# Mutating a minibinder against pyridoxal phosphate homeostasis protein

The target is a bacterial pyridoxal phosphate homeostasis protein.

Target sequence: MSQTLVNNNLHEIQTNIAHSKVKIVAVTKYYGLSAILAGYEAGIRDFGESRAVDAIAKLEKLPENVRQNSTFHFIGHLQSNKAEKVVKHFDVIESIDSLKIARAVSKAACELNKREKVLLQVNNAGEEQKSGYSKDVLRAEIQEIISLPGLDARGLMNIAPIDADEAKLAELFKDIREFRDELERSFNITLPELSMGMSNDYKIALREGATIIRIGRKLFK

Starting binder: MEVLMERKIDGKIYKFTKTKVKSDDVPFFINVKIGKEAPLVGWYNIRQKLYNIYVFRKNGKNYLFSGFKTEEELLKALEIALRKLVEEEKKR

The predicted pose of the binder on its target:
Amino acid sequence: MSQTLVNNNLHEIQTNIAHSKVKIVAVTKYYGLSAILAGYEAGIRDFGESRAVDAIAKLEKLPENVRQNSTFHFIGHLQSNKAEKVVKHFDVIESIDSLKIARAVSKAACELNKREKVLLQVNNAGEEQKSGYSKDVLRAEIQEIISLPGLDARGLMNIAPIDADEAKLAELFKDIREFRDELERSFNITLPELSMGMSNDYKIALREGATIIRIGRKLFK
Amino acid sequence: MEVLMERKIDGKIYKFTKTKVKSDDVPFFINVKIGKEAPLVGWYNIRQKLYNIYVFRKNGKNYLFSGFKTEEELLKALEIALRKLVEEEKKR
Repeated sequence: MSQTLVNNNLHEIQTNIAHSKVKIVAVTKYYGLSAILAGYEAGIRDFGESRAVDAIAKLEKLPENVRQNSTFHFIGHLQSNKAEKVVKHFDVIESIDSLKIARAVSKAACELNKREKVLLQVNNAGEEQKSGYSKDVLRAEIQEIISLPGLDARGLMNIAPIDADEAKLAELFKDIREFRDELERSFNITLPELSMGMSNDYKIALREGATIIRIGRKLFK
Repeated sequence: MEVLMERKIDGKIYKFTKTKVKSDDVPFFINVKIGKEAPLVGWYNIRQKLYNIYVFRKNGKNYLFSGFKTEEELLKALEIALRKLVEEEKKR
């Protein structure tokens, strides 16, 4: 991984963010250990991975100071049989999409004497075959999720459709923000994080209030 | 980890343990442990200024109890909840 490439790409993204208080999560799922190291040297401290076994093998090879000073986000679909390993190695799970997974993560976190920071993944684009809560299911389940001792629920996450135009993207990101606000009012809770926006649409997501953007190709290519 | 007390119920030993927790708003858990399992978890939430109890039941219909103001109240409530859980499990 070229250090100059990563430095220049990060600088461009930071310029486009400008005055936004947004966290950049560097998505490293398609890249080797060298991408994490180059991102770290460039000043990135948040890294995203999607496949538990592959990600954990990569994280275990990191220098101790890099691992200790970085925040690792699990952003892929989480199977319940991987919950213990993911809780052990990841600081944030952005992909909670069922009570079954929420309970498994909470149990694992309690056994490790931690509260796992989580985001609740919402599928608001009507893509039935994709991961994420429908809004109705999350309304029904969120009271139990926020009561789980091992979870620190911090907000919502979505993954926008690959083929949506700018108007549709803005609509979907606004809908996630407004749904977050509804949940806060309805359950008297605070959900400060909106993880939305990727390489091709993060500027739109920022306009709609994203607090976390997940950038892979625009950083590493 | 600090063991606060133990209770022997029907030949099984339950340990009440206080353990520091990596969290922004929860400084510790008070777990009721049997072997490697913790069927009851108590905690203080700094933002709420209250103690809570979560009870894992075998039928998956778990309980949340909230509103305890002191660690002493929490420990008494954990013991009561433990004894009720043990009785429930005897009756199926």

Every structure and outcome here is computed, and none is measured.

## Step 1: K22R+Y54K

Binder loop residue K22 forms a salt bridge with target D91 and a backbone hydrogen bond with R115, while strand residue Y54 rests against target L148 and P149. What does K22R+Y54K do?

It is predicted to impair binding severely, so the starting design remains the reference, the best so far. No reliable pose emerges. Putting a charge against nonpolar residues is a plausible cause, although neither mutation is tested alone.

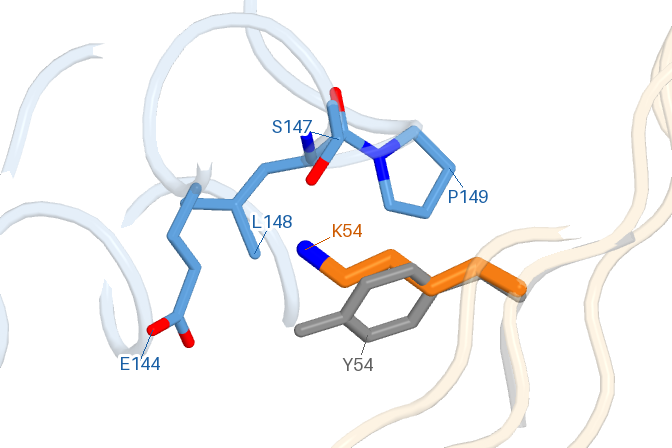
Y54K overlaid on the earlier pose near target L148 and P149, with the old side chain gray, the new one orange and target residues blue. Only one of the repeated predictions is pictured each time, with dashes for its possible hydrogen bonds; the description keeps to bonds found in a majority of the models.

## Step 2: N31K

On a binder strand, N31 only grazes target N113. How does lysine compare?

The calculation strongly favors N31K, which joins the reference. K31 hydrogen bonds to target N113 and the backbone of C110, probably helped by its longer reach toward this helix end. Binder E37 also gains a salt bridge with target K107.

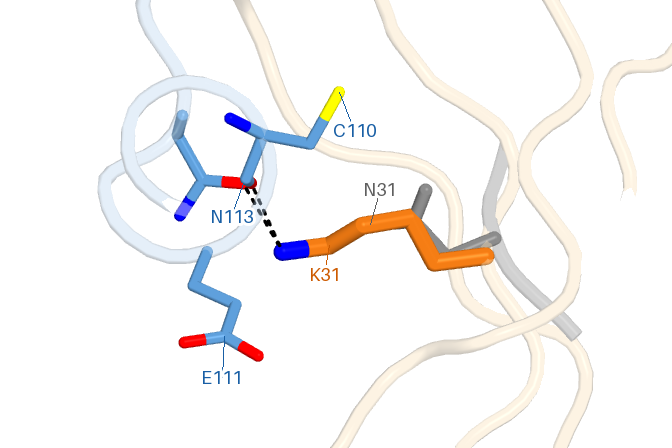
N31K beside target C110, E111 and N113.

## Step 3: E37L+F56M

Binder strand residue E37 pairs with target K107, and F56 lies against target S106, K107 and P149. What follows from E37L+F56M?

The pair is predicted to be tolerated, without gain, and the reference stands. Neither new side chain keeps a steady contact; new backbone hydrogen bonds from binder K22 to target N113 and R115 may compensate.

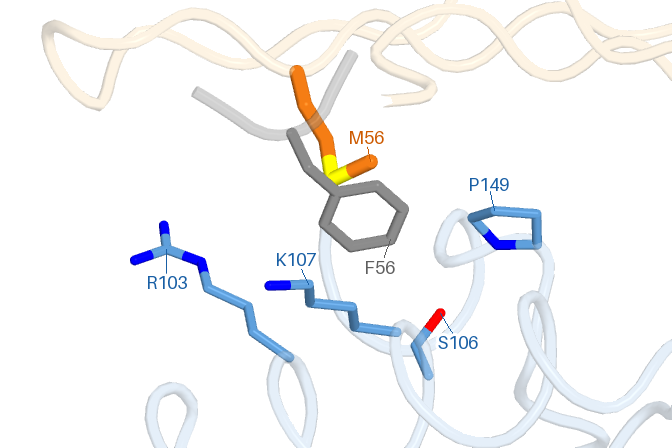
F56M near target S106, K107 and P149.

## Step 4: V26R

Binder loop residue V26 leans on target R115. What happens with arginine there?

Predicted binding is essentially unchanged, and valine stays. R26 hydrogen bonds to the target backbone at I146, L148 and P149, but repulsion from R115 may cancel the benefit.

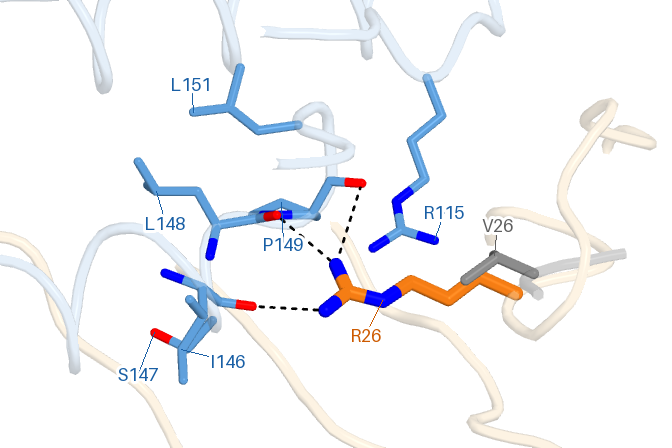
V26R with target R115, I146, L148 and P149.

## Step 5: F29L+N62V

Binder strand residue F29 nestles among target C110, N113, K114 and P149, while loop residue N62 brushes target R103. How does F29L+N62V fare?

It is heavily disfavored by the calculation and dropped. No dependable pose is found. Leucine may be too small to replace the ring, though N62V could contribute.

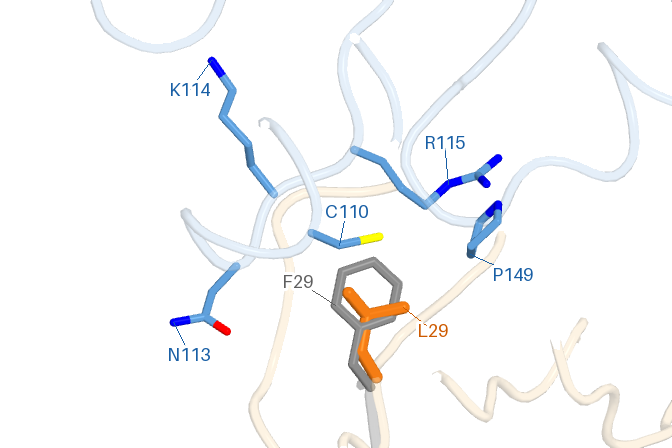
F29L among target C110, N113, K114 and P149.

## Step 6: F29A

What if binder F29 alone, with those same contacts, becomes alanine?

F29A is predicted to be very damaging, so phenylalanine stays. The binder has no convincing placement, suggesting that the ring anchors it between target C110 and P149.

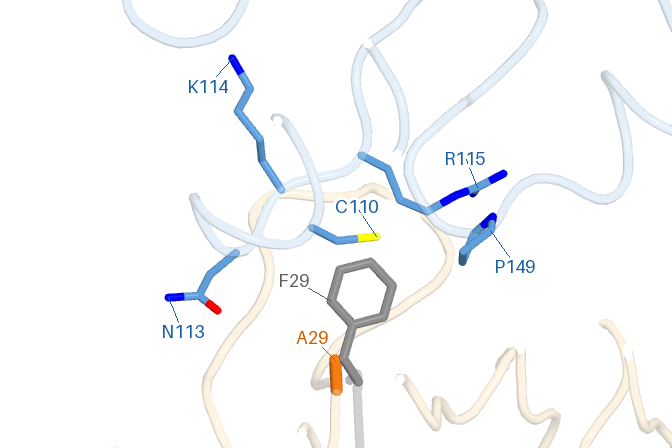
F29A amid target C110, N113, K114 and P149.

## Step 7: D24E+L64F

Binder loop residue D24 has no lasting contact in the reference, and strand residue L64 touches target S147. What comes of enlarging both?

D24E+L64F is predicted to improve binding and becomes the reference. E24 forms a salt bridge with target K117, while F64 stays against S147. Either the longer acid or the broader nonpolar surface could be responsible.

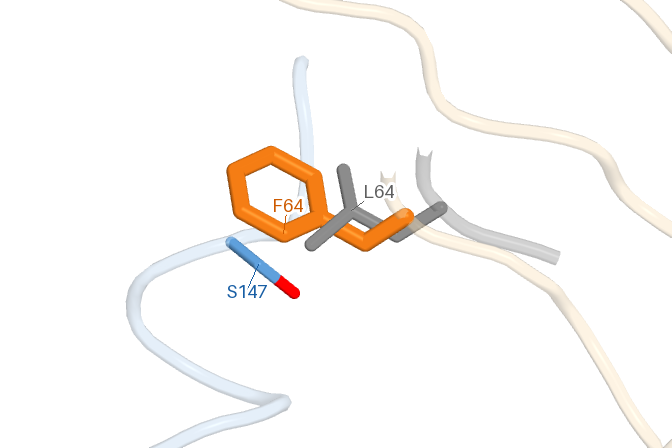
L64F next to target S147.

## Step 8: V21E+F64Y

Binder V21, in a loop, contacts target K114, and binder F64 meets target S147. What is the effect of the more polar V21E+F64Y?

The calculation strongly disfavors it, leaving the reference unchanged. No trustworthy pose results. Burying either the carboxylate or the hydroxyl might be costly, but their effects cannot be separated.

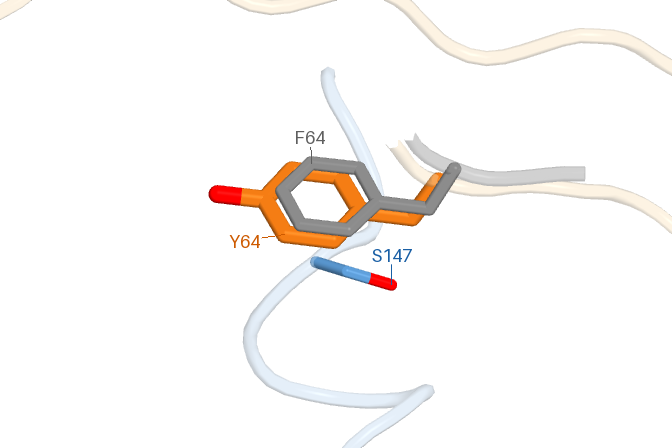
F64Y overlaid on the earlier pose beside target S147.

## Step 9: F29V+K31N

Binder F29 sits against target C110, N113 and P149, while K31 hydrogen bonds to the first two. Where does F29V+K31N lead?

It is predicted to impair binding greatly and is discarded. The complex has no settled arrangement, plausibly because both shorter side chains fall short of their partners.

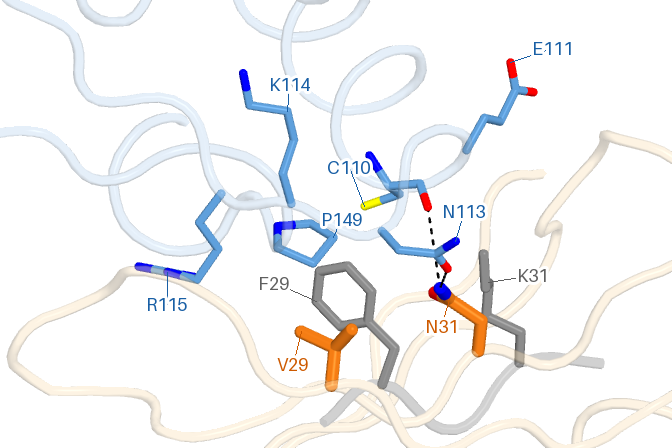
F29V+K31N near target C110, N113 and P149.

## Step 10: T19S+P39L

On the binder's strands, T19 touches target N113 and P39 has no stable target partner. What does T19S+P39L bring?

The pair is predicted to be highly advantageous and becomes the reference. S19 still touches N113, L39 meets target K107, and binder F56 adds contacts with target S106 and C110, although binder E24 and E37 lose their salt bridges. Leucine may add packing and suit a strand better than proline, but its share is not isolated.

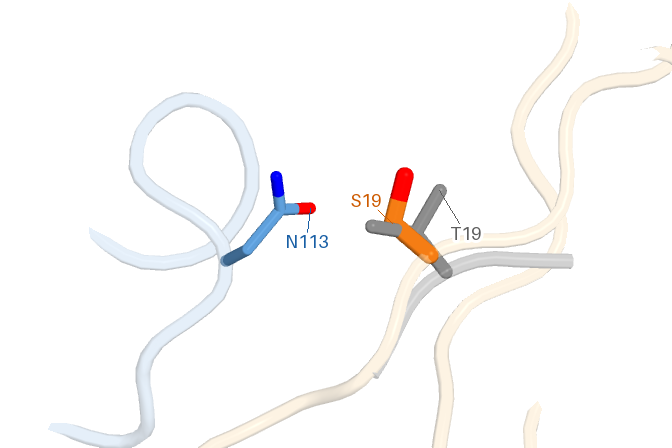
T19S beside target N113.

## Step 11: F29D+K31A

Binder F29 still covers target C110, N113 and P149, and K31 retains its hydrogen bonds. How does the design respond to F29D+K31A?

The calculation disfavors it sharply, and the reference holds. D29 hydrogen bonds to target N113, while A31 hardly reaches C110 or N113. A polar contact apparently cannot replace the lost bulk.

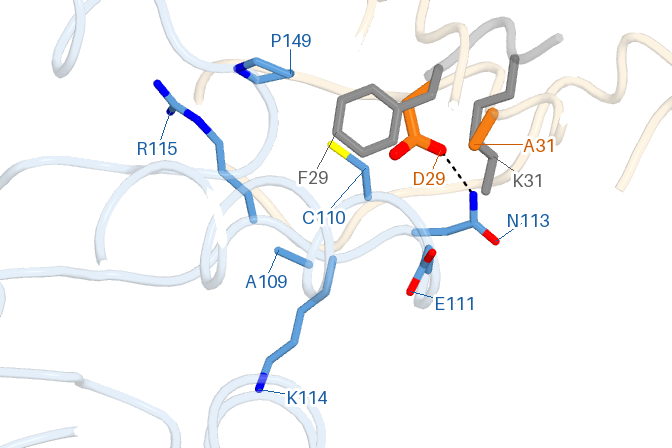
F29D+K31A facing target C110, N113 and P149.

## Step 12: F29Y+K31N

Starting from the same contacts, what if binder F29 gains a hydroxyl and K31 returns to asparagine?

F29Y+K31N is predicted to be very damaging and is set aside. Y29 keeps the packing and hydrogen bonds to the target backbone at K114 and P149, while N31 bonds to lysine's former partners. However, binder F56 loses target S106, C110 and P149, which may outweigh the added bonds.

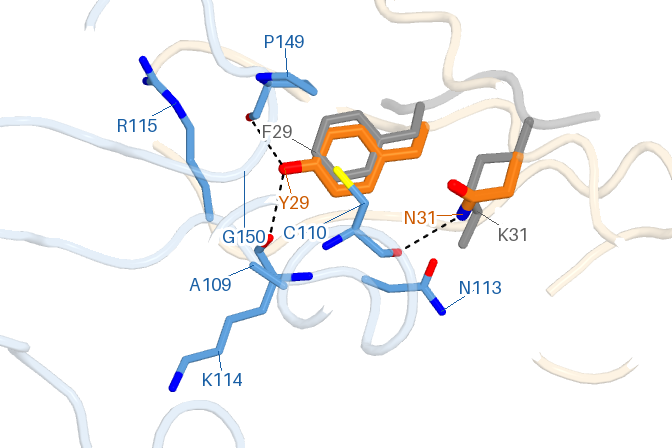
F29Y+K31N with target C110, N113, K114 and P149.

## Step 13: K31N+F64L

Binder K31 bonds to target C110 and N113, and F64 rests on target S147. What does restoring both starting residues do?

K31N+F64L is predicted to impair binding severely and is not kept. N31 retains the hydrogen bonds, L64 only skims S147, and binder F56 loses target S106. Side-chain size may therefore matter more than these bonds.

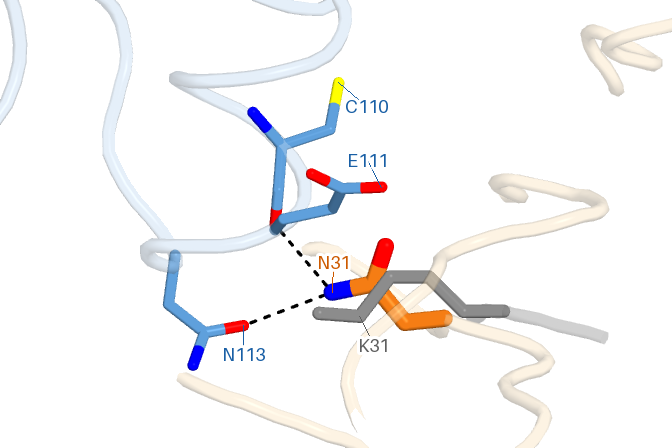
K31N near target C110, E111 and N113.

## Step 14: V26E+K31M

With binder V26 against target R115 and K31 bonded to target C110 and N113, how does V26E+K31M compare?

It is predicted to be tolerated, about level with the reference, which stays. E26 forms a salt bridge with target R115 and a hydrogen bond to the G150 backbone, while M31 lies against C110. Methionine's long chain may stand in for lysine's, or E26 may offset a loss.

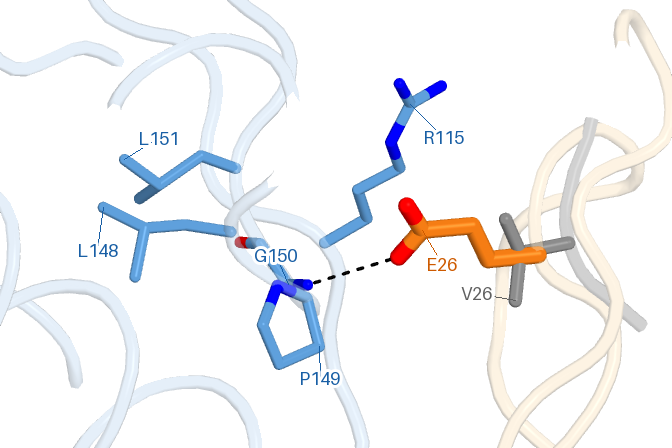
V26E beside target R115 and G150.

## Step 15: K31E

Binder K31 donates hydrogen bonds to target N113 and the C110 backbone. What does reversing its charge do?

K31E is strongly disfavored by the calculation, so lysine remains. E31 scarcely contacts either residue, and binder F29, V41 and F56 each lose some packing. Glutamate cannot donate to a backbone carbonyl, and its negative charge probably suits this helix end poorly.

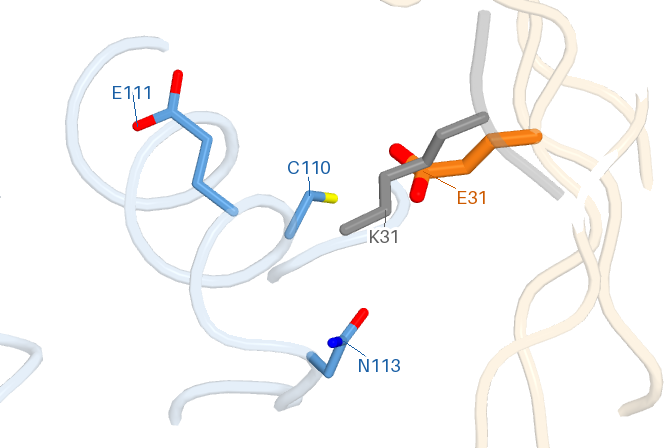
K31E near target C110, E111 and N113.

## The final design: T19S+D24E+N31K+P39L+L64F

The reference from step 10 is the best overall, predicted to bind far better than the start.

Final sequence: MEVLMERKIDGKIYKFTKSKVKSEDVPFFIKVKIGKEALLVGWYNIRQKLYNIYVFRKNGKNYFFSGFKTEEELLKALEIALRKLVEEEKKR

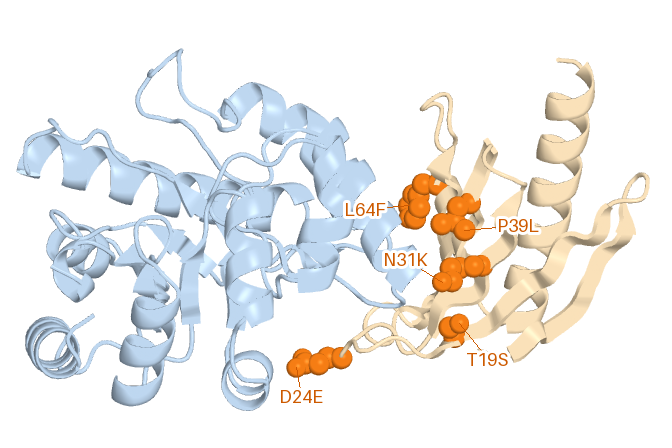
The final complex, with the target pale blue, the binder pale orange and the mutated side chains as orange spheres.

## What this target wants from a binder

The predictions favor a nonpolar, aromatic binder face over target C110, L148 and P149, built from F29, V41, W43, Y54 and F56. Phenylalanine is preferred at binder position 29, though only its replacement by alanine is tested alone. At position 31, a long side chain reaching target C110 is favored: lysine has the clearest support, and methionine is tolerated alongside V26E.

Around this core, the calculation favors binder L39 against target K107 and binder F64 against target S147, each introduced with a second mutation. Binder positions 26, 37 and 56 appear more forgiving in the combinations tried.

The predictions argue against shrinking binder F29, placing a short or acidic residue at 31, and the pairs K22R+Y54K and V21E+F64Y. Extra hydrogen bonds and salt bridges do not reliably improve predicted binding, particularly when packing is lost.